Stepwise sequence swaps in a minibinder against a CBS domain-containing protein

Target, CBS domain-containing protein from Alteromonadaceae (possibly one domain of it): MNINEIMSIDVKTCMPSSNLQDVAGLMWNNDCGAIPVVNELNIPLGIVTDRDIAMAAMLNQKPLWALTAAEIIQNQNLCSCQQNNSLQECLNMMKEEGVRRVIVTNADDTLAGIVSIGDVLAFTGNSISRGKKQAAQIKHEPVLSMLKHVSAHRMQPQQPLAQMEKNSE
Starting binder, an 85-residue minibinder: DDERERLFSIFNRYINPRSDNYAAQAAAYVAFFLYRRSNRGGGGFSEEKKKFLDSLFDLLESKEPSEEDREKILDLFRELFRYRR

The two are predicted to dock like this:
Amino acid sequence: MNINEIMSIDVKTCMPSSNLQDVAGLMWNNDCGAIPVVNELNIPLGIVTDRDIAMAAMLNQKPLWALTAAEIIQNQNLCSCQQNNSLQECLNMMKEEGVRRVIVTNADDTLAGIVSIGDVLAFTGNSISRGKKQAAQIKHEPVLSMLKHVSAHRMQPQQPLAQMEKNSE
Amino acid sequence: DDERERLFSIFNRYINPRSDNYAAQAAAYVAFFLYRRSNRGGGGFSEEKKKFLDSLFDLLESKEPSEEDREKILDLFRELFRYRR
């Protein structure tokens, strides 16, 4: 099974010079949580997620319109697969890199789409309903293995501050 | 849905009119992140994360967040989401 059957296409993109408030606007207006950063040739350089926006807003004591996508991606390892790669190859990439999304490229390295854990799970759920039996042969084992791996790396939680705040009355 | 309307109201209060309260702006974007995770969760949205979102909505609706609030929000965010980059 190739990831081009699962990936999201018609993906909104931004440039390295795009400011983070505009990137968040793309997410809001298009109901998405990830925006690839591409150059003028549509070659992906990285990805900005809603989590990255939230962290940038929390860590920087300046407005998001003063921060750029370049600043987010400068320390990223770009995780990508080609659209004719197998689903298993893509899931292995997610597992090894600890990421929930992978950029999908064409043979010429231009952007083709994005695949996320949500896309895989939605495809699996869709395949079970309405008698799509051939698509229902997607093996759940690679997805479950990836989810278990990501969950096992969770850091030990500190005591929640919100709980302390509510109890101090 | 109710959470989307709350977030829209929060954005109109702190984001769209170019607020210079950066703690409120940060909190609003964290609420946006949590909202998206609650709607697209492939493995379920944990009770801890749901409580975080609820508390954040209550904060943003009741007062203007302070820089002290921002630090508390950041600490909780790190606790709940540190295990990956």

The site on the target was largely helical. Trp28 and Met27 lay on one side, and Ala54, Met55, Ala57, Met58 and Leu59 formed a greasy strip. The acids Asp31 and Asp50 sat beside basic Arg51 and Arg101, and a loop of Gln61, Lys62 and Pro63 bordered the patch. The starting binder met it mainly with helix 2: Tyr22 on the loop, Ala26 and Val30 on the strip, Phe32 on Met27 and Trp28, and Arg36 paired with Asp31 and Asp50. Helix 1 touched Trp28, and helix 4 reached Met58 and Arg51. Binding was never tested at the bench; every structure and every outcome below was computed by a structure prediction model. Each design was compared with the incumbent, the best design up to that point.

1. What the Phe11Tyr, Lys72Phe, Arg85Lys variant did to binding, relative to the incumbent, was reduce it by a large margin, according to the prediction. The starting binder remained the incumbent. Tyr11 in helix 1 gained contact with the target's Trp28, whereas position 72 in helix 4 faced no target residue before or after. At the chain end, Arg85 had only grazed the target's Arg51, and Lys85 lost even that. The pose moved, costing the hydrogen bond from the Gln25 side chain to the Leu64 backbone and the contact of Phe77 with Arg51. Those losses may account for the drop, but no single swap can be blamed.

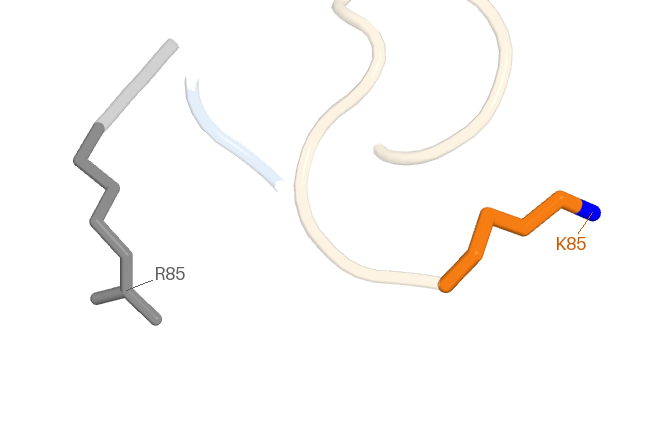
Close-up of Arg85Lys, with the old side chain in gray and the new one in orange, the old binder laid onto the new pose; no target residue (blue) was close enough to be drawn. Dashes in these pictures mark polar contacts in a single prediction; the discussion ignores those that don't recur across predictions.

2. Binding by the Arg82Gly variant was predicted to trail that of the incumbent by a wide margin, so the starting binder was kept. Residue 82 lies in the loop after helix 4, where Arg82 had lightly touched the target's Arg51 and Gln158. Gly82 offered a backbone hydrogen bond to Arg51 instead. Elsewhere, Leu7 left Trp28, Gln25 lost its bond to the Leu64 backbone, and Tyr29 left Ala57. The cost therefore seemed to lie in the shifted pose more than in the local contact.

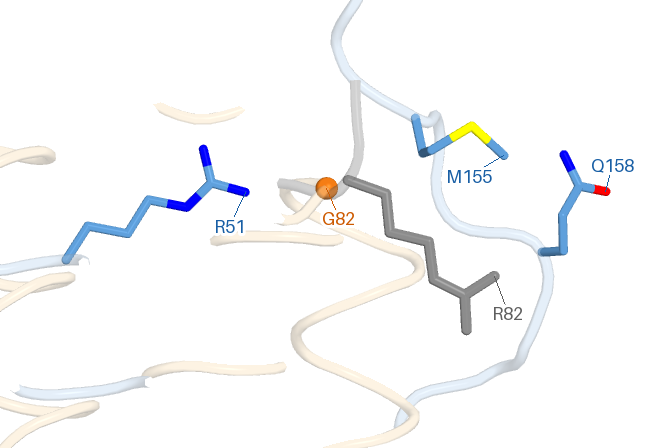
Close-up of Arg82Gly with target residues Arg51, Met155 and Gln158.

3. Consider Arg82Lys with Arg85Trp, a pair predicted to worsen binding greatly; the incumbent was again unchanged. Both residues sit in the C-terminal loop, where the original arginines had made only slight contact with Arg51, and Arg82 also with Gln158. The model did not settle on a reliable placement for this variant, so its contacts cannot be read and the result cannot be assigned to either swap.

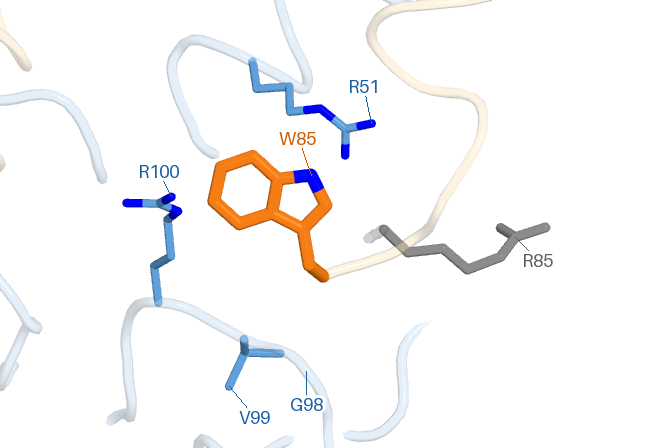
Close-up of Arg85Trp, the variant laid onto the earlier design's pose, with target residues Arg51, Gly98, Val99 and Arg100.

4. What happened to binding with Phe8Glu was that it went up, by the model's estimate, and this design became the incumbent. Phe8, in helix 1, had only brushed the target's Trp28; Glu8 rested against it more fully. The pose also shifted: the Ile15 backbone hydrogen-bonded to Gln21 and Gln25 settled on Leu64, while Arg36 lost its bond to the Cys32 backbone. A charged side chain may suit a partly exposed edge better than a greasy ring, although the contacts alone do not prove it.

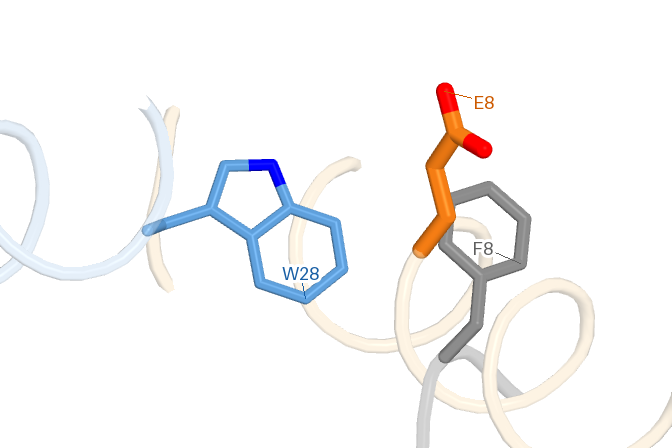
Close-up of Phe8Glu with target residue Trp28.

5. For the Arg37Tyr, Phe81Trp, Arg82Tyr variant, the predicted binding affinity declined sharply, and the Phe8Glu design stayed the incumbent. In helix 2, Arg37 had formed a salt bridge with the target's Asp50; Tyr37 only skimmed Arg100. In helix 4, Trp81 lay on Arg51, where the Phe81 backbone had been hydrogen-bonded. Tyr82 made weak contact with Arg154 and Met155 in place of Arg82's firmer hold on Met155. Gln25 also left Pro63 and Leu64. Losing the charge pair with Asp50 may have contributed, but the three swaps cannot be separated.

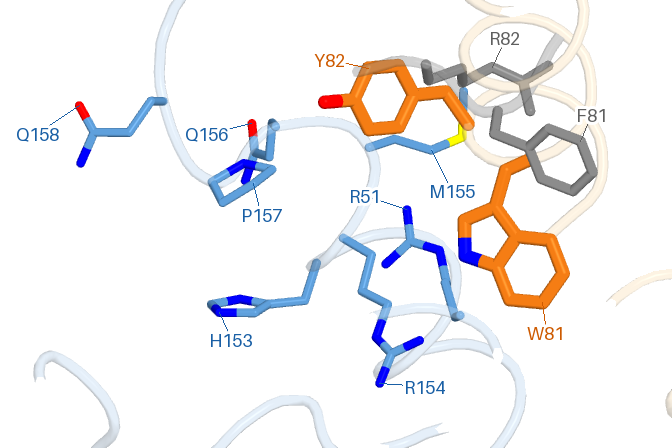
Close-up of Arg82Tyr and Phe81Trp with target residues Arg51, His153, Arg154, Met155, Gln156, Pro157 and Gln158.

6. Status of Phe32Tyr, Arg37Met, Leu74Glu: predicted affinity diminished versus the incumbent, which was retained. Tyr32 in helix 2 kept Trp28 but lost Met27, and Met37 gave up the salt bridge with Asp50 without finding a new partner. In helix 4, Glu74 still lay against Met58 and Leu59, as Leu74 had. Placing a charge on that nonpolar pair was probably unfavorable, though the other two swaps may have shared in the loss.

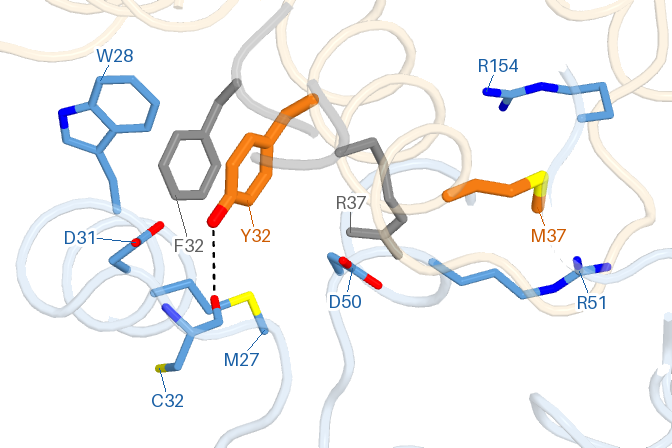
Close-up of Phe32Tyr and Arg37Met with target residues Met27, Trp28, Asp31, Cys32, Asp50, Arg51 and Arg154.

7. What the Arg82Ile variant did to binding, relative to the incumbent, was reduce it, in the model's view, and the swap was not carried forward. In the C-terminal loop, Arg82 had lain on the target's Met155, whereas Ile82 made only passing contact with Arg51, Pro157 and Gln159. Gln25 moved off Pro63 as the pose shifted. These small changes do not clearly explain the result.

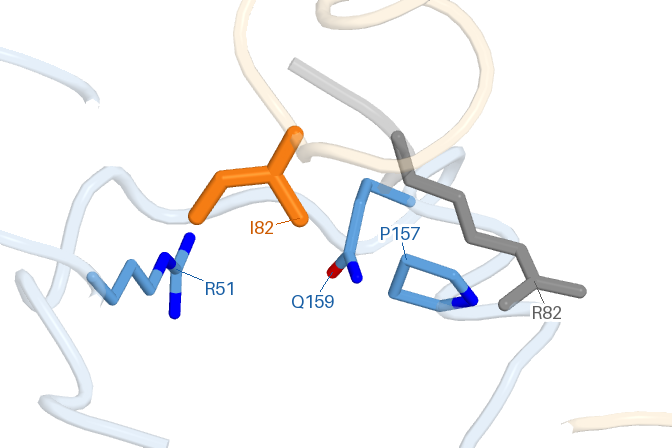
Close-up of Arg82Ile, the old binder laid onto the new pose, with target residues Arg51, Pro157 and Gln159.

8. Binding by the Asn16Leu, Arg82Gly variant was predicted to surpass that of the incumbent, and both swaps were carried forward. Asn16, in the loop after helix 1, had bonded through its backbone to Gln21; Leu16 instead covered Trp28, a sensible match of nonpolar with aromatic. Gly82 gave up Met155 and barely met Arg51. Asp20 gained a hydrogen bond to Trp65, and Tyr29 reached Met27. Arg82Gly alone had fared far worse on the starting binder, so its effect depended on context, and the gain cannot be divided between the two swaps.

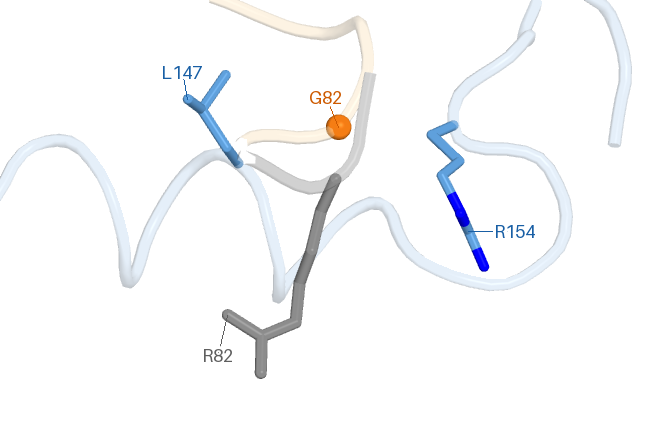
Close-up of Arg82Gly, the old binder laid onto the new pose, with target residues Leu147 and Arg154.

9. Consider Tyr22Thr, which was predicted to leave binding about where it was; the incumbent did not change. At the start of helix 2, Tyr22 had covered the target's Gln61, Lys62 and Pro63. Thr22 kept the last two, and Tyr29 lost Met27. The smaller side chain apparently preserved enough of the loop contact.

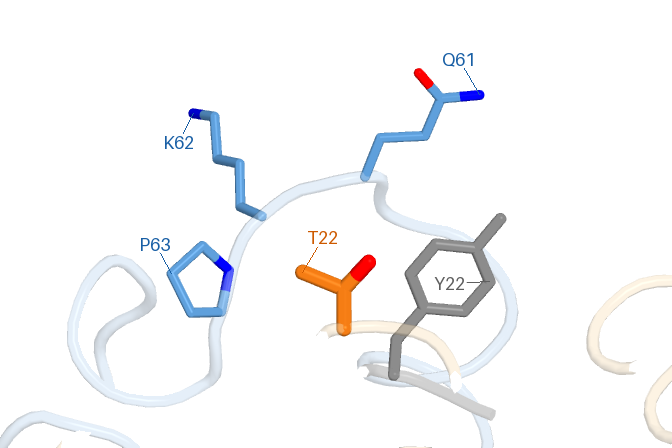
Close-up of Tyr22Thr with target residues Gln61, Lys62 and Pro63.

10. What happened to binding with Phe33Glu and Phe81Leu was that it went down steeply, by prediction, leaving the incumbent in place. In helix 2, Phe33 had rested on Asp50 and Arg51; Glu33 set a negative charge beside Asp50, where repulsion is the likely penalty. In helix 4, Leu81 gained Met55. The shift also broke the salt bridge between Arg37 and Asp50 and moved Val30 off Met58. The share owed to Phe81Leu is unknown.

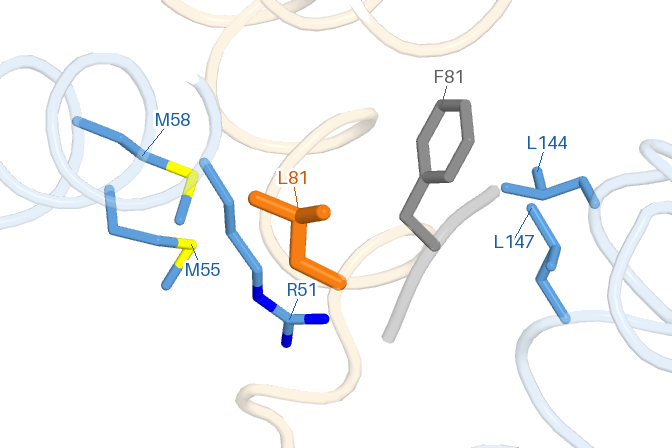
Close-up of Phe81Leu with target residues Arg51, Met55, Met58, Leu144 and Leu147.

11. For the Ile15Tyr, Tyr29Trp, Arg37Lys variant, the predicted affinity declined by a large amount, and the incumbent held. Tyr15, at the end of helix 1, gained contact with Gln21 and Leu64. Trp29 in helix 2 kept all of Tyr29's neighbors and added a side-chain hydrogen bond to the Asp50 backbone. Lys37, however, lost the salt bridge with Asp50. Leu16 came off Trp28, and Pro17 and Asp20 lost their hydrogen bonds to Gln21 and Trp65. The local gains evidently did not offset the disturbed loop, whichever swap disturbed it.

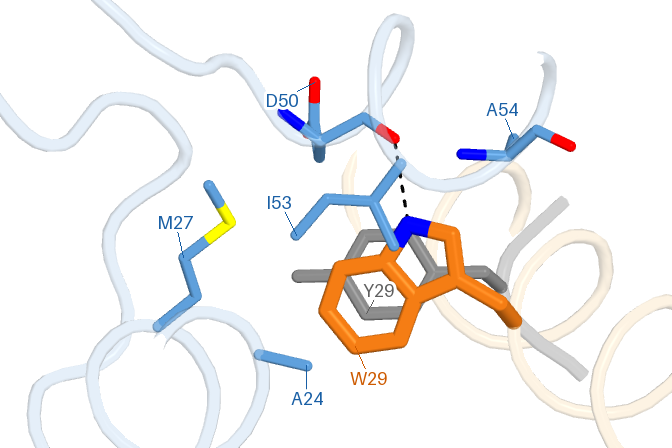
Close-up of Tyr29Trp with target residues Ala24, Met27, Asp50, Ile53 and Ala54.

12. Status of Gly44Arg, Leu80Ala, Arg84Met: affinity diminished versus the incumbent, as modelled, and none was kept. Positions 44, in a loop, and 80, in helix 4, faced no target residue before or after. Near the chain end, the Arg84 backbone had bonded to Arg51, and Met84 did not. Arg70 lost its bond to the Met58 backbone, and Arg37 drew near Arg101, where like charges probably repel. The three swaps cannot be ranked.

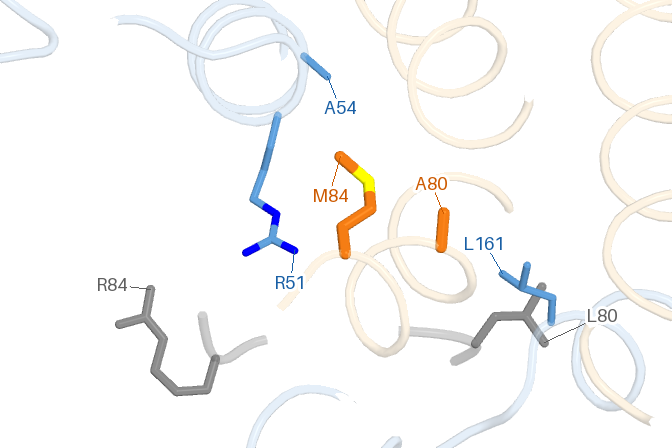
Close-up of Arg84Met and Leu80Ala, the old binder laid onto the new pose, with target residues Arg51, Ala54 and Leu161.

13. What the Pro17Gln variant did to binding, relative to the incumbent, was essentially nothing, the model indicated, and the incumbent stayed. Residue 17 lies in the loop between helices 1 and 2 and bonds to the target's Gln21 through its backbone. That bond survived, which may be why the side chain mattered little. Gln25 gained a bond to Gln21, while Asp20 lost Trp65.

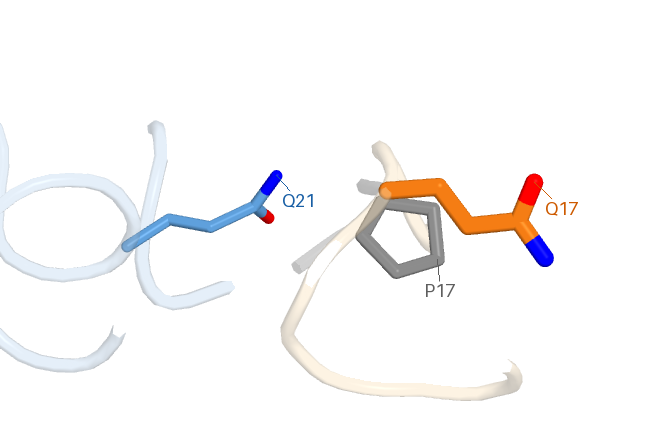
Close-up of Pro17Gln with target residue Gln21.

14. Binding by the Arg18Trp, Ala26Tyr, Arg37Lys variant was predicted to trail that of the incumbent badly, and the incumbent was retained. Arg18 had lain on Trp65, Ala26 against Ala57 and Met58, and Arg37 in its salt bridge with Asp50. The model gave no dependable pose, so the new contacts are unknown. Tyrosine may simply be too large for the place that Ala26 filled, but the other swaps could equally be responsible.

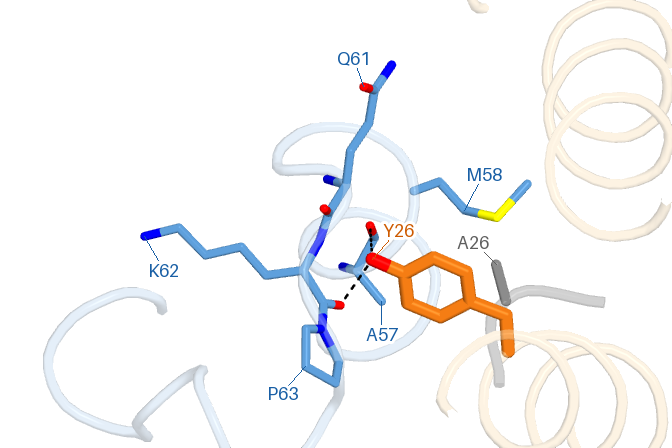
Close-up of Ala26Tyr with target residues Ala57, Met58, Gln61, Lys62 and Pro63.

15. Consider Glu67Thr, which was predicted to leave binding nearly unaltered; the incumbent stood. Glu67, in helix 4, had hydrogen-bonded to the target's Gln61, and Thr67 made no lasting contact. That single polar contact was apparently worth little.

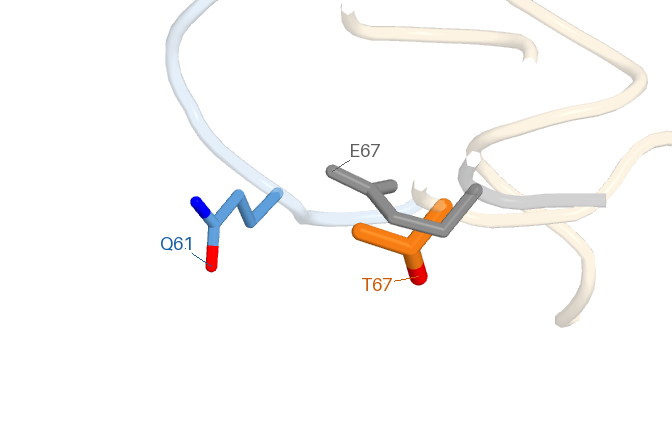
Close-up of Glu67Thr with target residue Gln61.

16. What happened to binding with Tyr29Met, Phe32Tyr and Arg37Met was that it went up, according to the model, and all three swaps entered the incumbent. In helix 2, Met29 kept Ala24, Ile53 and Ala54 but released Met27 and Asp50. Tyr32 kept Phe32's contacts with Met27, Trp28 and Asp50, and its side chain added hydrogen bonds to the backbones of Met27 and Cys32. Met37 traded the Asp50 salt bridge for contact with Glu169. Arg4 also paired with Asp31. Tyrosine's mix of aromatic ring and polar group probably suited position 32, but the gain belongs to the set.

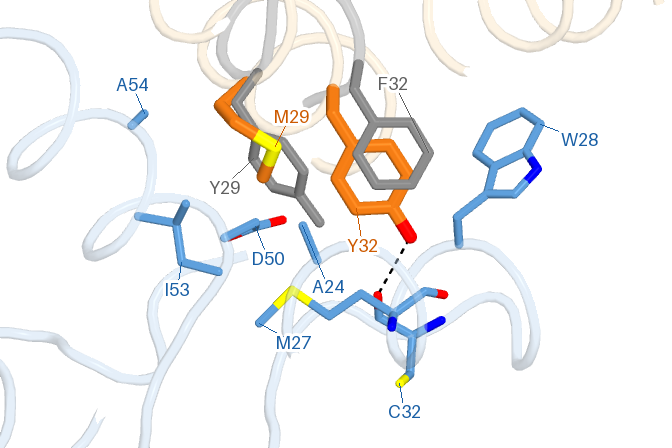
Close-up of Tyr29Met and Phe32Tyr with target residues Ala24, Met27, Trp28, Cys32, Asp50, Ile53 and Ala54.

17. For the Tyr22Pro, Phe33His variant, the predicted affinity held steady, and the incumbent was left as it was. Pro22 still covered Gln61, Lys62 and Pro63. His33 stayed on Asp50 and Arg51 and added a hydrogen bond to Asp50, while Glu67 lost its bond to Gln61. Preserved contact at both positions may explain the even result.

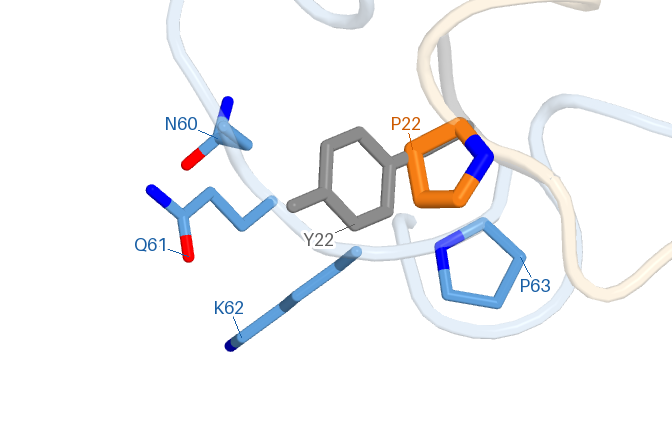
Close-up of Tyr22Pro, the old binder laid onto the new pose, with target residues Asn60, Gln61, Lys62 and Pro63.

The overall best was design 16, which carried Phe8Glu, Asn16Leu, Tyr29Met, Phe32Tyr, Arg37Met and Arg82Gly, and was predicted to bind far better than the starting binder: DDERERLESIFNRYILPRSDNYAAQAAAMVAYFLYRMSNRGGGGFSEEKKKFLDSLFDLLESKEPSEEDREKILDLFRELFGYRR

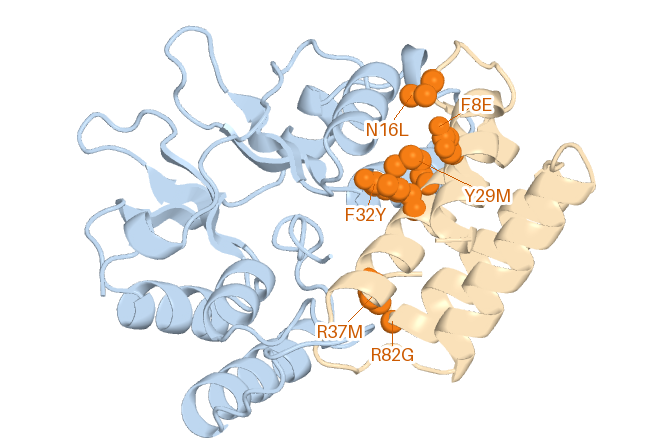
The whole final complex, with the target in pale blue, the binder in pale orange and the side chains that differ from the start as orange spheres.

What this target wanted from a binder, as far as the predictions go, was a helix 2 matched to its mixed surface. They favored a small Ala26 and a nonpolar Val30 against Ala57 and Met58, an aromatic residue with a polar group at 32 near Met27 and Trp28, and a basic Arg36 between Asp31 and Asp50. Position 33 accepted phenylalanine or histidine, while the acidic version beside Asp50 fell in a paired swap. Around Trp28, they favored Leu7, Glu8 and Leu16, the last with its partner swap unresolved. In helix 4, Leu74 suited Met58 and Leu59, and a charge there is best avoided. Positions 17, 22 and 67 were forgiving. Arg37 was not essential, since Met37 sat in the best design, yet it also appeared in a weaker one. Position 82 depended on its surroundings, so changes to the C-terminal loop call for caution.